# Mutating a minibinder against a bacterial polymerase nucleotidyl transferase domain-containing protein

The target is a polymerase nucleotidyl transferase domain-containing protein from bacteria.

Target sequence: MFMPDTLTILRELKQLLQTHFHDDIQDVVLFGSQAAGSARKDSDYDVLIILNKDNYDWKYREHICHLIYELEIEYDILIDMHIISTYELAHTLRGAQPIFINAIRQGIYA

Starting binder: RKLSREEKIRLMKYKIGYYKRVVGNNPEEIIAEAGGDPEIEARLYLFVSALQEVGKRLEEMSDEEAEKNIKFLKDLYKKIFGEDDQ

Here is the predicted structure of the unmutated complex.
């Protein structure tokens, strides 16, 4: 089976999400061990999805999860997804958590 | 063709990951949208707890045990969300 590199997979994910959610999807960012080049075989891909959307229900989230699941099966990878809005990043305590700050500062952008 | 044990476990890991993402880090949102239905709330907390336990122990389980636990999760998902998973 042909396996594209990590950045190609990340860009496919962003493109897939933007096809369904358009400009709601601001960024898709790979972080953690896969981004740092320290990943062991079978390590999860830590992915942050940054949304231009303040409110969304669980059905919206479930649709994103389904698209990620399809990609996981296609490439035989496991994705650990995190979602945060631009509002949360700018105005809330959640947006100040190190996991998000470090991902934004040090991650690989699709 | 017949799937190997390793292939079966990998598919189950994808399914568990999907379930974890659906409930996310904020299961409280799902509970709120259920309108405070205590049966849905109880099922959701059971689902989250079972997901963590099955995910942690999946590779230790026999094939029969793993299949039984995945079926349990699938049935519980349907009871919570009113529809089959993907």
């Amino acid at each position: 089976m042909f396996m594209p590199d990590t950045l190609t997979i990340l860009r496919e994910l962003k493109q897939l999400l933007q096809t369904h959610f358009h400009d709601d999807i601001q960024d898709v960012v790979l972080f953690g061990s896969q981004a740092a080049g320290s990943a062991r075989k079978d390590s999860d891909y830590d992915v942050l999805i940054i949304l231009n959307k303040d409110n969304y229900d669980w059905k919206y989230r479930e649709h994103i999860c389904h698209l990620i699941y399809e990609l996981e099966i296609e490439y035989d990878i496991l994705i650990d997804m995190h979602i945060i809005s631009t509002y949360e990043l700018a105005h809330t305590l959640r947006g100040a958590q190190p996991i998000f700050i470090n991902a934004i500062r040090q991650g690989i952008y699709a | 063709r017949k799937l190997s044990r390793e292939e079966k476990i990998r598919l189950m890991k994808y399914k568990i990951g999907y379930y974890k993402r659906v409930v996310g880090n904020n299961p409280e949102e799902i509970i709120a949208e259920a309108g405070g239905d205590p049966e849905i709330e109880a099922r959701l907390y059971l689902f989250v707890s079972a997901l963590q336990e099955v995910g942690k122990r999946l590779e230790e389980m026999s094939d029969e045990e793993a299949e039984k636990n995945i079926k349990f999760l699938k049935d519980l998902y349907k009871k919570i969300f009113g529809e089959d998973d993907q």

All structures and effects on binding below are computed predictions, not measurements.

## Y14I + K56E

In terms of binding the target, Y14I + K56E presumably makes the binder superior to the starting design. On the binder's first helix, Y14 lies against target Y69, E72, I73, D76 and L78 and hydrogen-bonds to D76. Isoleucine gives up D76 but keeps the rest, and binder R21 gains a hydrogen bond to the backbone of target C65. A compact hydrophobic residue may suit this largely nonpolar patch, though this mutant cannot separate it from K56E, which sits away from the target on the second helix. Both carry forward.

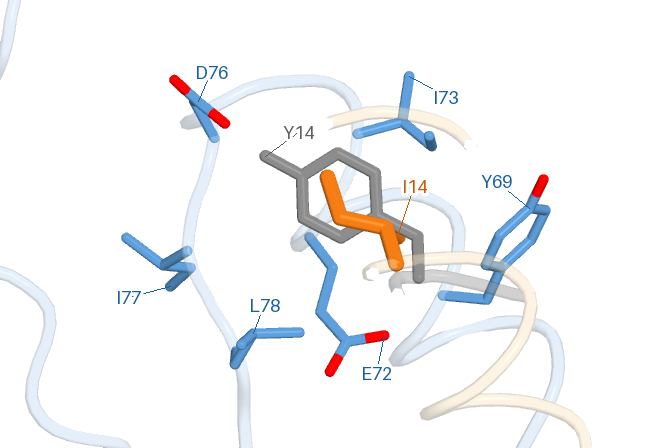
Y14I beside target Y69, E72, I73, D76 and L78, with the old side chain in gray, the new one in orange and target residues in blue. These views use one predicted model apiece and draw its polar contacts as dashes; a bond that most other predictions lack is treated as absent in the text.

## E33D + D84A

From what the model says, E33D + D84A likely has no real effect on binding. Binder E33 touches target W58 and hydrogen-bonds to its backbone. The shorter aspartate loses both interactions, but binder E29 picks them up, which may explain the even result. Position 84, on the third helix, has no lasting target contact either way. Neither mutation is kept.

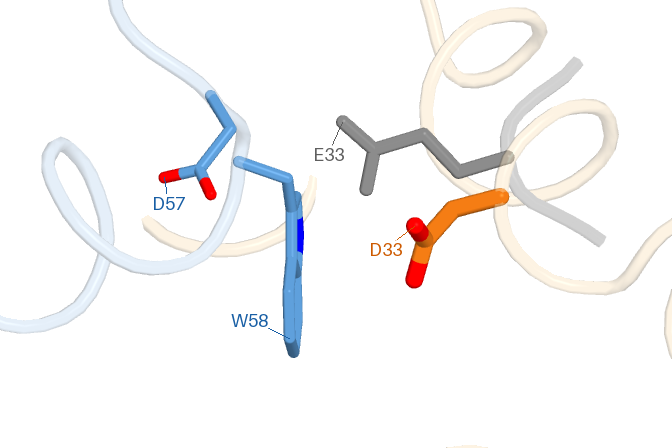
E33D near target D57 and W58.

## P27A + E33D + V54I

If P27A + E33D + V54I is made, binding is likely to be better. This time D33 hydrogen-bonds to target W58. Binder N26 comes against W58 and bonds to target R61, and binder E29 bonds to the W58 backbone, while binder R21 loses contacts with target R61, C65 and I68.

Positions 27 and 54 stay clear of the target. Replacing a proline within the first helix could help its neighbours settle around W58, but no mutation here can be credited alone. All three join the best design so far.

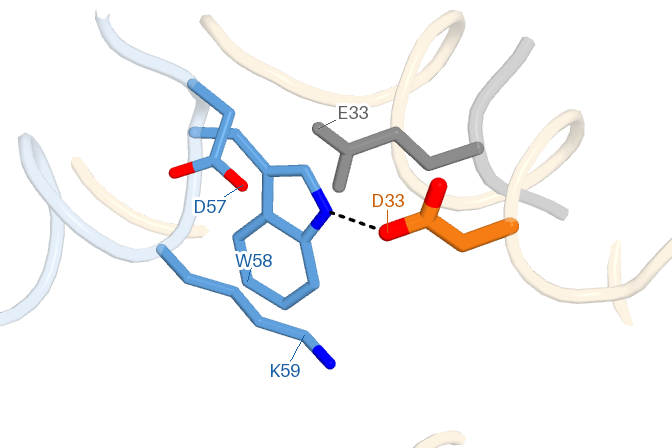
E33D alongside target D57, W58 and K59.

## Y18R

Y18R is a probable impairment to binding. Binder Y18, midway along the first helix, covers target C65, H66 and Y69 and hydrogen-bonds to E62. Arginine makes a salt bridge with E62, bonds to H66 and still touches Y69, and binder R10 gains a salt bridge with target D42. However, both position 18 and binder V22 lose C65. The new charge pairs apparently cannot replace the ring's broad surface, so Y18 stays.

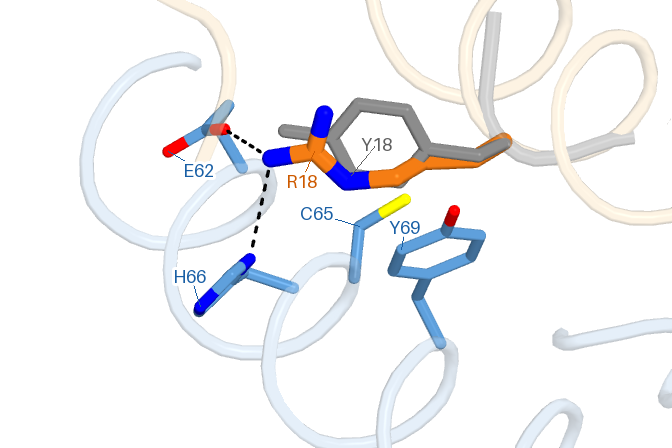
Y18R among target E62, C65, H66 and Y69.

## I14Y

Putting tyrosine back with I14Y presumably leaves the binder inferior to the best design so far. It keeps isoleucine's contacts with target Y69, E72, I73 and L78, reaches D76 and I77, and hydrogen-bonds to both. The extra contacts do not explain the outcome, though the ring may be too bulky here. This single reversal suggests that Y14I contributed to the first mutant's predicted gain, and I14 remains.

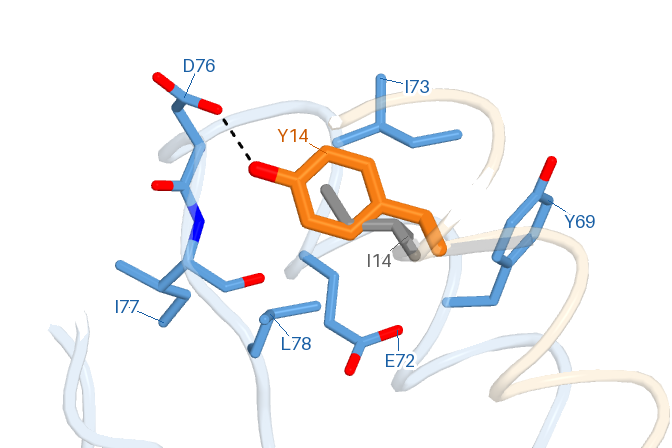
I14Y against target Y69, E72, I73, D76, I77 and L78.

## K15E + F81M + D84A

The model suggests that K15E + F81M + D84A enhances binding. Binder K15 hydrogen-bonds to target Y69, whereas E15 simply rests against it. On the third helix, flexible M81 keeps phenylalanine's contact with target W58 and also reaches E62, and A84 now touches W58. Binder I14 gains target D76 and binder Y18 bonds to target H66, while binder Q86 leaves H66.

Closer nonpolar cover for the tryptophan is a plausible reason, but D84A was part of a neutral pair earlier, and the credit cannot be divided. All three carry forward.

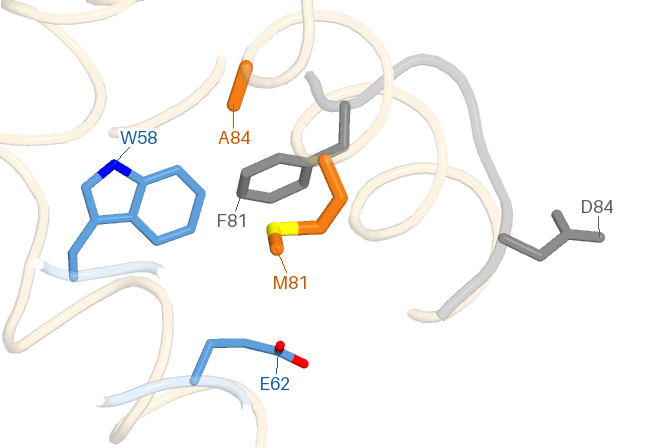
F81M and D84A next to target W58 and E62.

## I14F + E15I

With I14F + E15I, binding is likely to be poorer. F14 touches the same target residues as isoleucine, I15 meets target Y69 as glutamate did, and binder Y18 loses its hydrogen bond to target H66. The result fits the idea that an aromatic ring is too large at position 14, although E15I could be responsible too. Both are dropped.

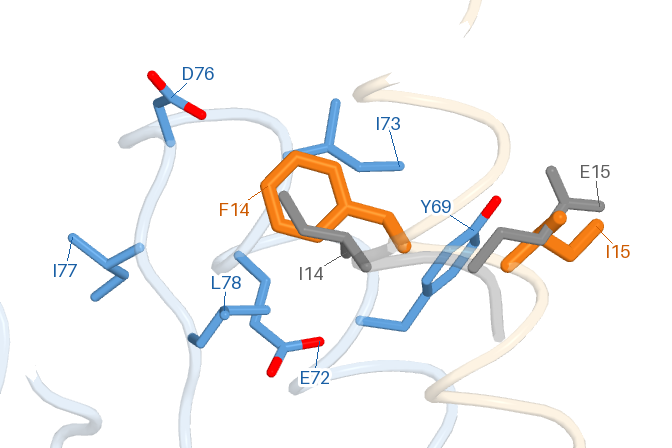
I14F and E15I facing target Y69, E72, I73, D76 and L78.

## G17A

G17A is a probable improvement in binding. Glycine has no stable target contact, and the new methyl group only grazes target L78. That seems too little to explain the gain. Alanine favors helices much more than glycine does, so it may steady the stretch carrying binder I14, Y18 and R21. A17 is kept.

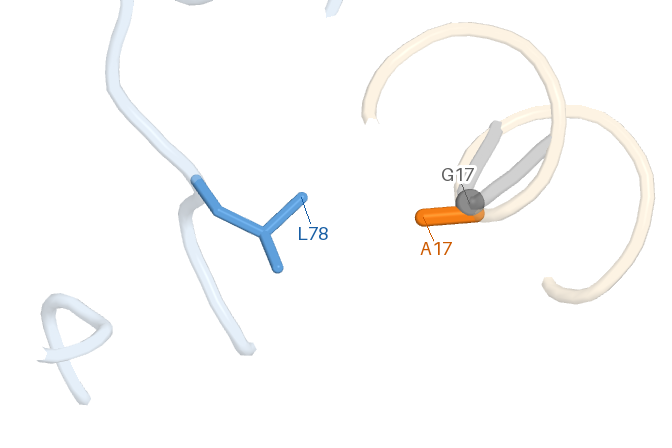
G17A near target L78.

## Y18S

For binding, Y18S presumably makes the binder inferior to the best design so far. Serine retains only the contact with target Y69, losing the cover over C65 and H66 and the hydrogen bonds to E62 and H66. It has a hydroxyl, but evidently lacks the reach to place it where tyrosine does. Y18 is retained.

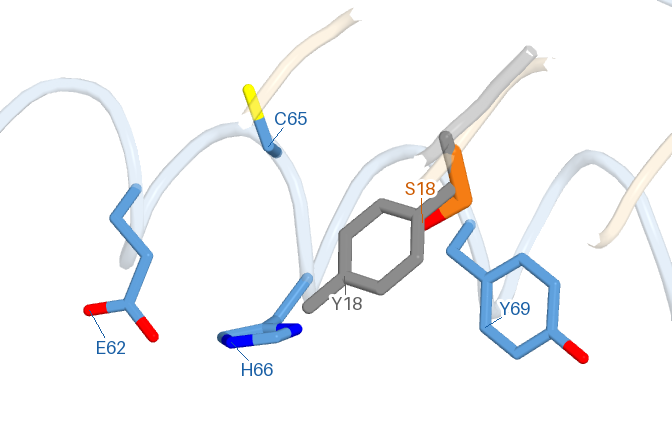
Y18S with target E62, C65, H66 and Y69.

## V22L

According to the model, V22L likely diminishes binding by a large margin. Leucine touches target E62 and C65 just as valine does, but the surroundings suffer. Binder Y18 loses its hydrogen bond to target E62, binder E29 loses its bond to the target W58 backbone, and binder M81 comes away from E62. The longer side chain probably crowds a tight spot and displaces its neighbours. V22 stays.

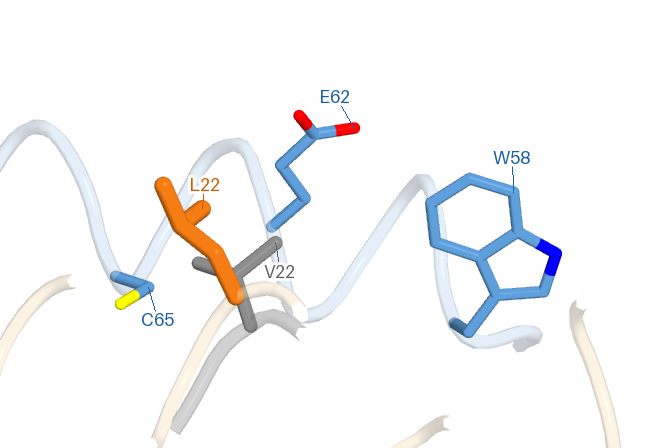
V22L beside target W58, E62 and C65.

## Y18E + M81L

If Y18E + M81L is made, binding is likely to be far poorer. E18 still bonds to target H66 and touches Y69, but loses C65 and E62. Binder L81 keeps target W58 and also loses E62. Binder E15 gains a hydrogen bond to target Y69, while binder D85 ends up near the like charge of E62. Lost ring contacts and repulsion from that target glutamate could both matter, and the share due to M81L is unknown. Neither is kept.

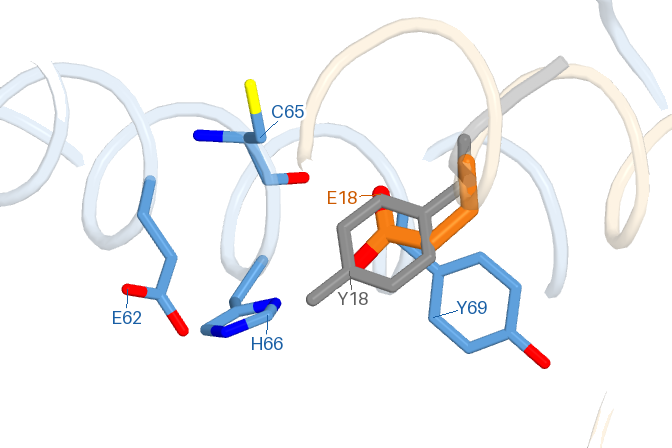
Y18E among target E62, C65, H66 and Y69.

## R57N

R57N is a probable wash for binding. This position on the binder's second helix makes no sustained target contact as arginine or asparagine, so removing the charge presumably matters little. The best design so far is unchanged.

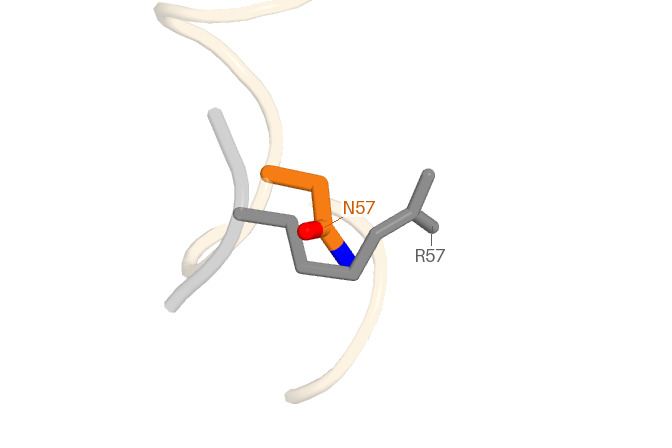
R57N, with no target residue close enough to draw.

## E29W + Y77K

In terms of binding, E29W + Y77K presumably makes the binder far inferior to the best design so far. Binder E29 touches target W58, hydrogen-bonds to its backbone and forms a salt bridge with R61. Tryptophan spreads across target Y56, D57, W58 and R61 but makes neither polar interaction. Binder position 77 loses its faint contact with target E62, and binder A84 leaves W58.

Losing the glutamate's bonds may be costly, or lysine may unsettle the third helix. Both mutations are discarded.

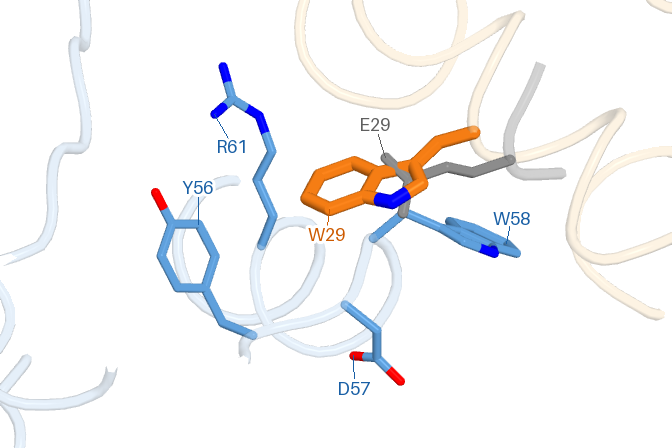
E29W against target Y56, D57, W58 and R61.

## Y18I + R21F + E29Q

From what the model says, Y18I + R21F + E29Q likely diminishes binding severely. The mutant cannot be placed reliably on the target, so its new contacts are unknown. It removes the Y18 ring, the charge that pairs E29 with target R61, and R21, which forms a salt bridge with target E72, bonds to the I79 backbone and lies along target C65 and M81. Any of these losses could contribute, and none of the mutations is kept.

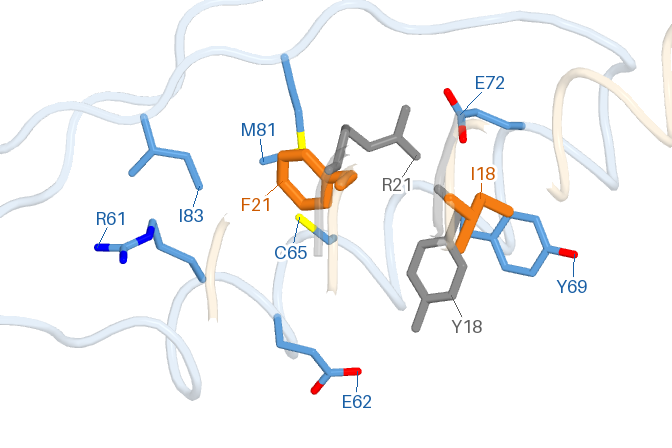
R21F and Y18I laid onto the earlier design's pose, near target R61, E62, C65, Y69, E72 and M81.

## R10F + Y77F

With R10F + Y77F, binding is likely to be comparable. Binder R10, early in the first helix, forms salt bridges with target D42 and D76 and bonds to the D76 backbone. Phenylalanine instead lies against target D76, I77 and L78, so nonpolar contact may make up for the lost charge pairs. Binder F77 gives up only a marginal contact with target E62. The pair is not adopted.

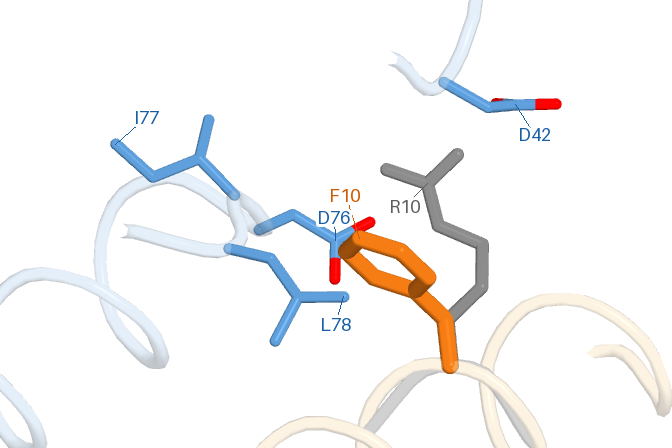
R10F beside target D42, D76, I77 and L78.

## S49D

S49D is another probable wash for binding. Neither serine nor aspartate at this second-helix position engages the target, and the added charge appears to be tolerated. S49 stays.

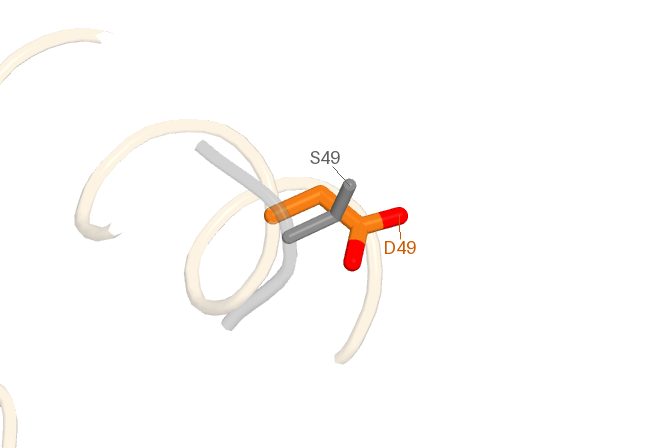
S49D, with no target residue within drawing range.

## K2N + G24P + Y77F

K2N + G24P + Y77F presumably leaves binding on par with the best design so far. Binder positions 2, in the opening loop, and 24, in the first helix, have no persistent target contact before or after. F77 again loses the light touch on target E62, suggesting that this tyrosine's hydroxyl adds little. Proline often disrupts helices, but no net cost shows here. None of the three carries forward.

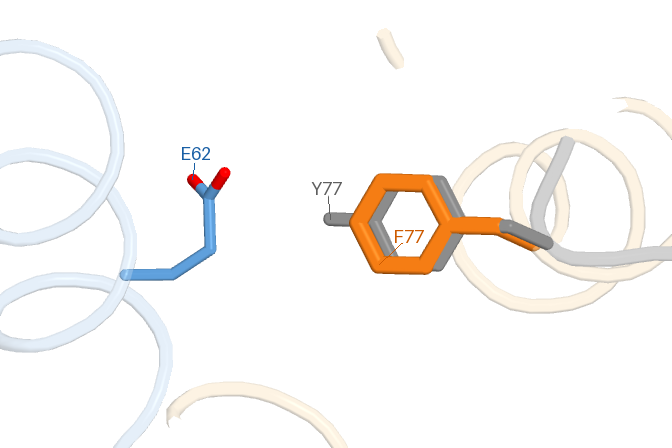
Y77F near target E62.

## R10V + I14Q + R21S

The model indicates that R10V + I14Q + R21S greatly diminishes binding. V10 loses the salt bridges to target D42 and D76 and only brushes D76. Q14 bonds to the target E72 backbone but keeps just I73 from isoleucine's broad patch. S21 loses the E72 salt bridge and the I79 backbone bond, and hardly reaches target C65 and M81. Much of the first helix's grip seems to go at once, so no single mutation can be blamed. All are dropped.

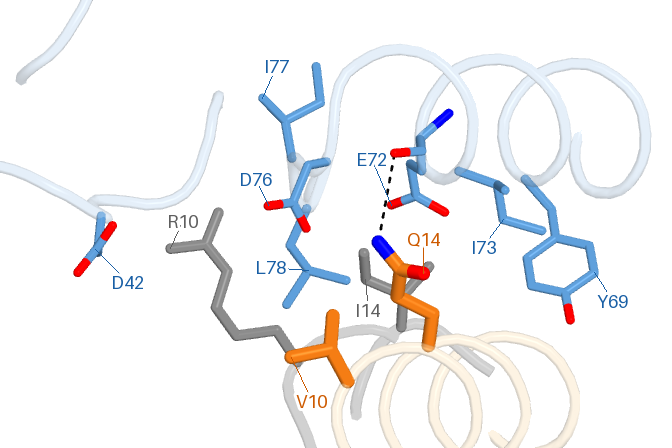
I14Q and R10V facing target D42, Y69, E72, I73, D76, I77 and L78.

## What this target wants

The best design overall is the G17A mutant, carrying Y14I + K15E + G17A + P27A + E33D + V54I + K56E + F81M + D84A. It is predicted to bind far better than the starting design, with a confidently modelled interface.

Final binder: RKLSREEKIRLMKIEIAYYKRVVGNNAEEIIADAGGDPEIEARLYLFVSALQEIGERLEEMSDEEAEKNIKFLKDLYKKIMGEADQ

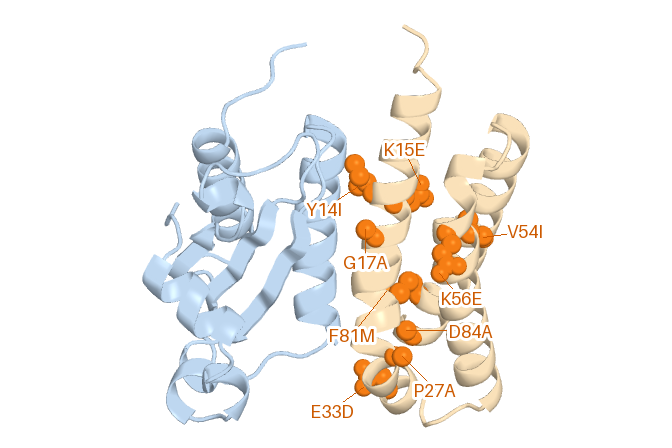
The whole final complex, with the target in pale blue, the binder in pale orange and side chains that differ from the start as orange spheres.

The predictions favor a binder whose first helix carries most of the interface, with closely fitting side chains. The clearest preferences are isoleucine over tyrosine at 14, on the target's Y69, I73 and L78 patch, alanine over glycine at 17, tyrosine at 18 to cover target C65 and bond to E62 and H66, and small valine at 22.

Evidence from combined mutations also favors keeping binder R21 opposite target E72 and binder E29 opposite target R61. Target W58 is best served, in these models, by binder N26, E29, I30 and D33 together with M81 and A84 from the third helix. Position 10 appears to accept either arginine for the target's aspartates or phenylalanine for the nonpolar surface beside them.

The predictions disfavor extra bulk at binder positions 14 and 22, losing the ring at 18, and removing several anchoring side chains together. Additional hydrogen bonds or salt bridges do not reliably compensate for a poorer fit, whereas steadying the binding helix seems to help even when it adds almost no contact.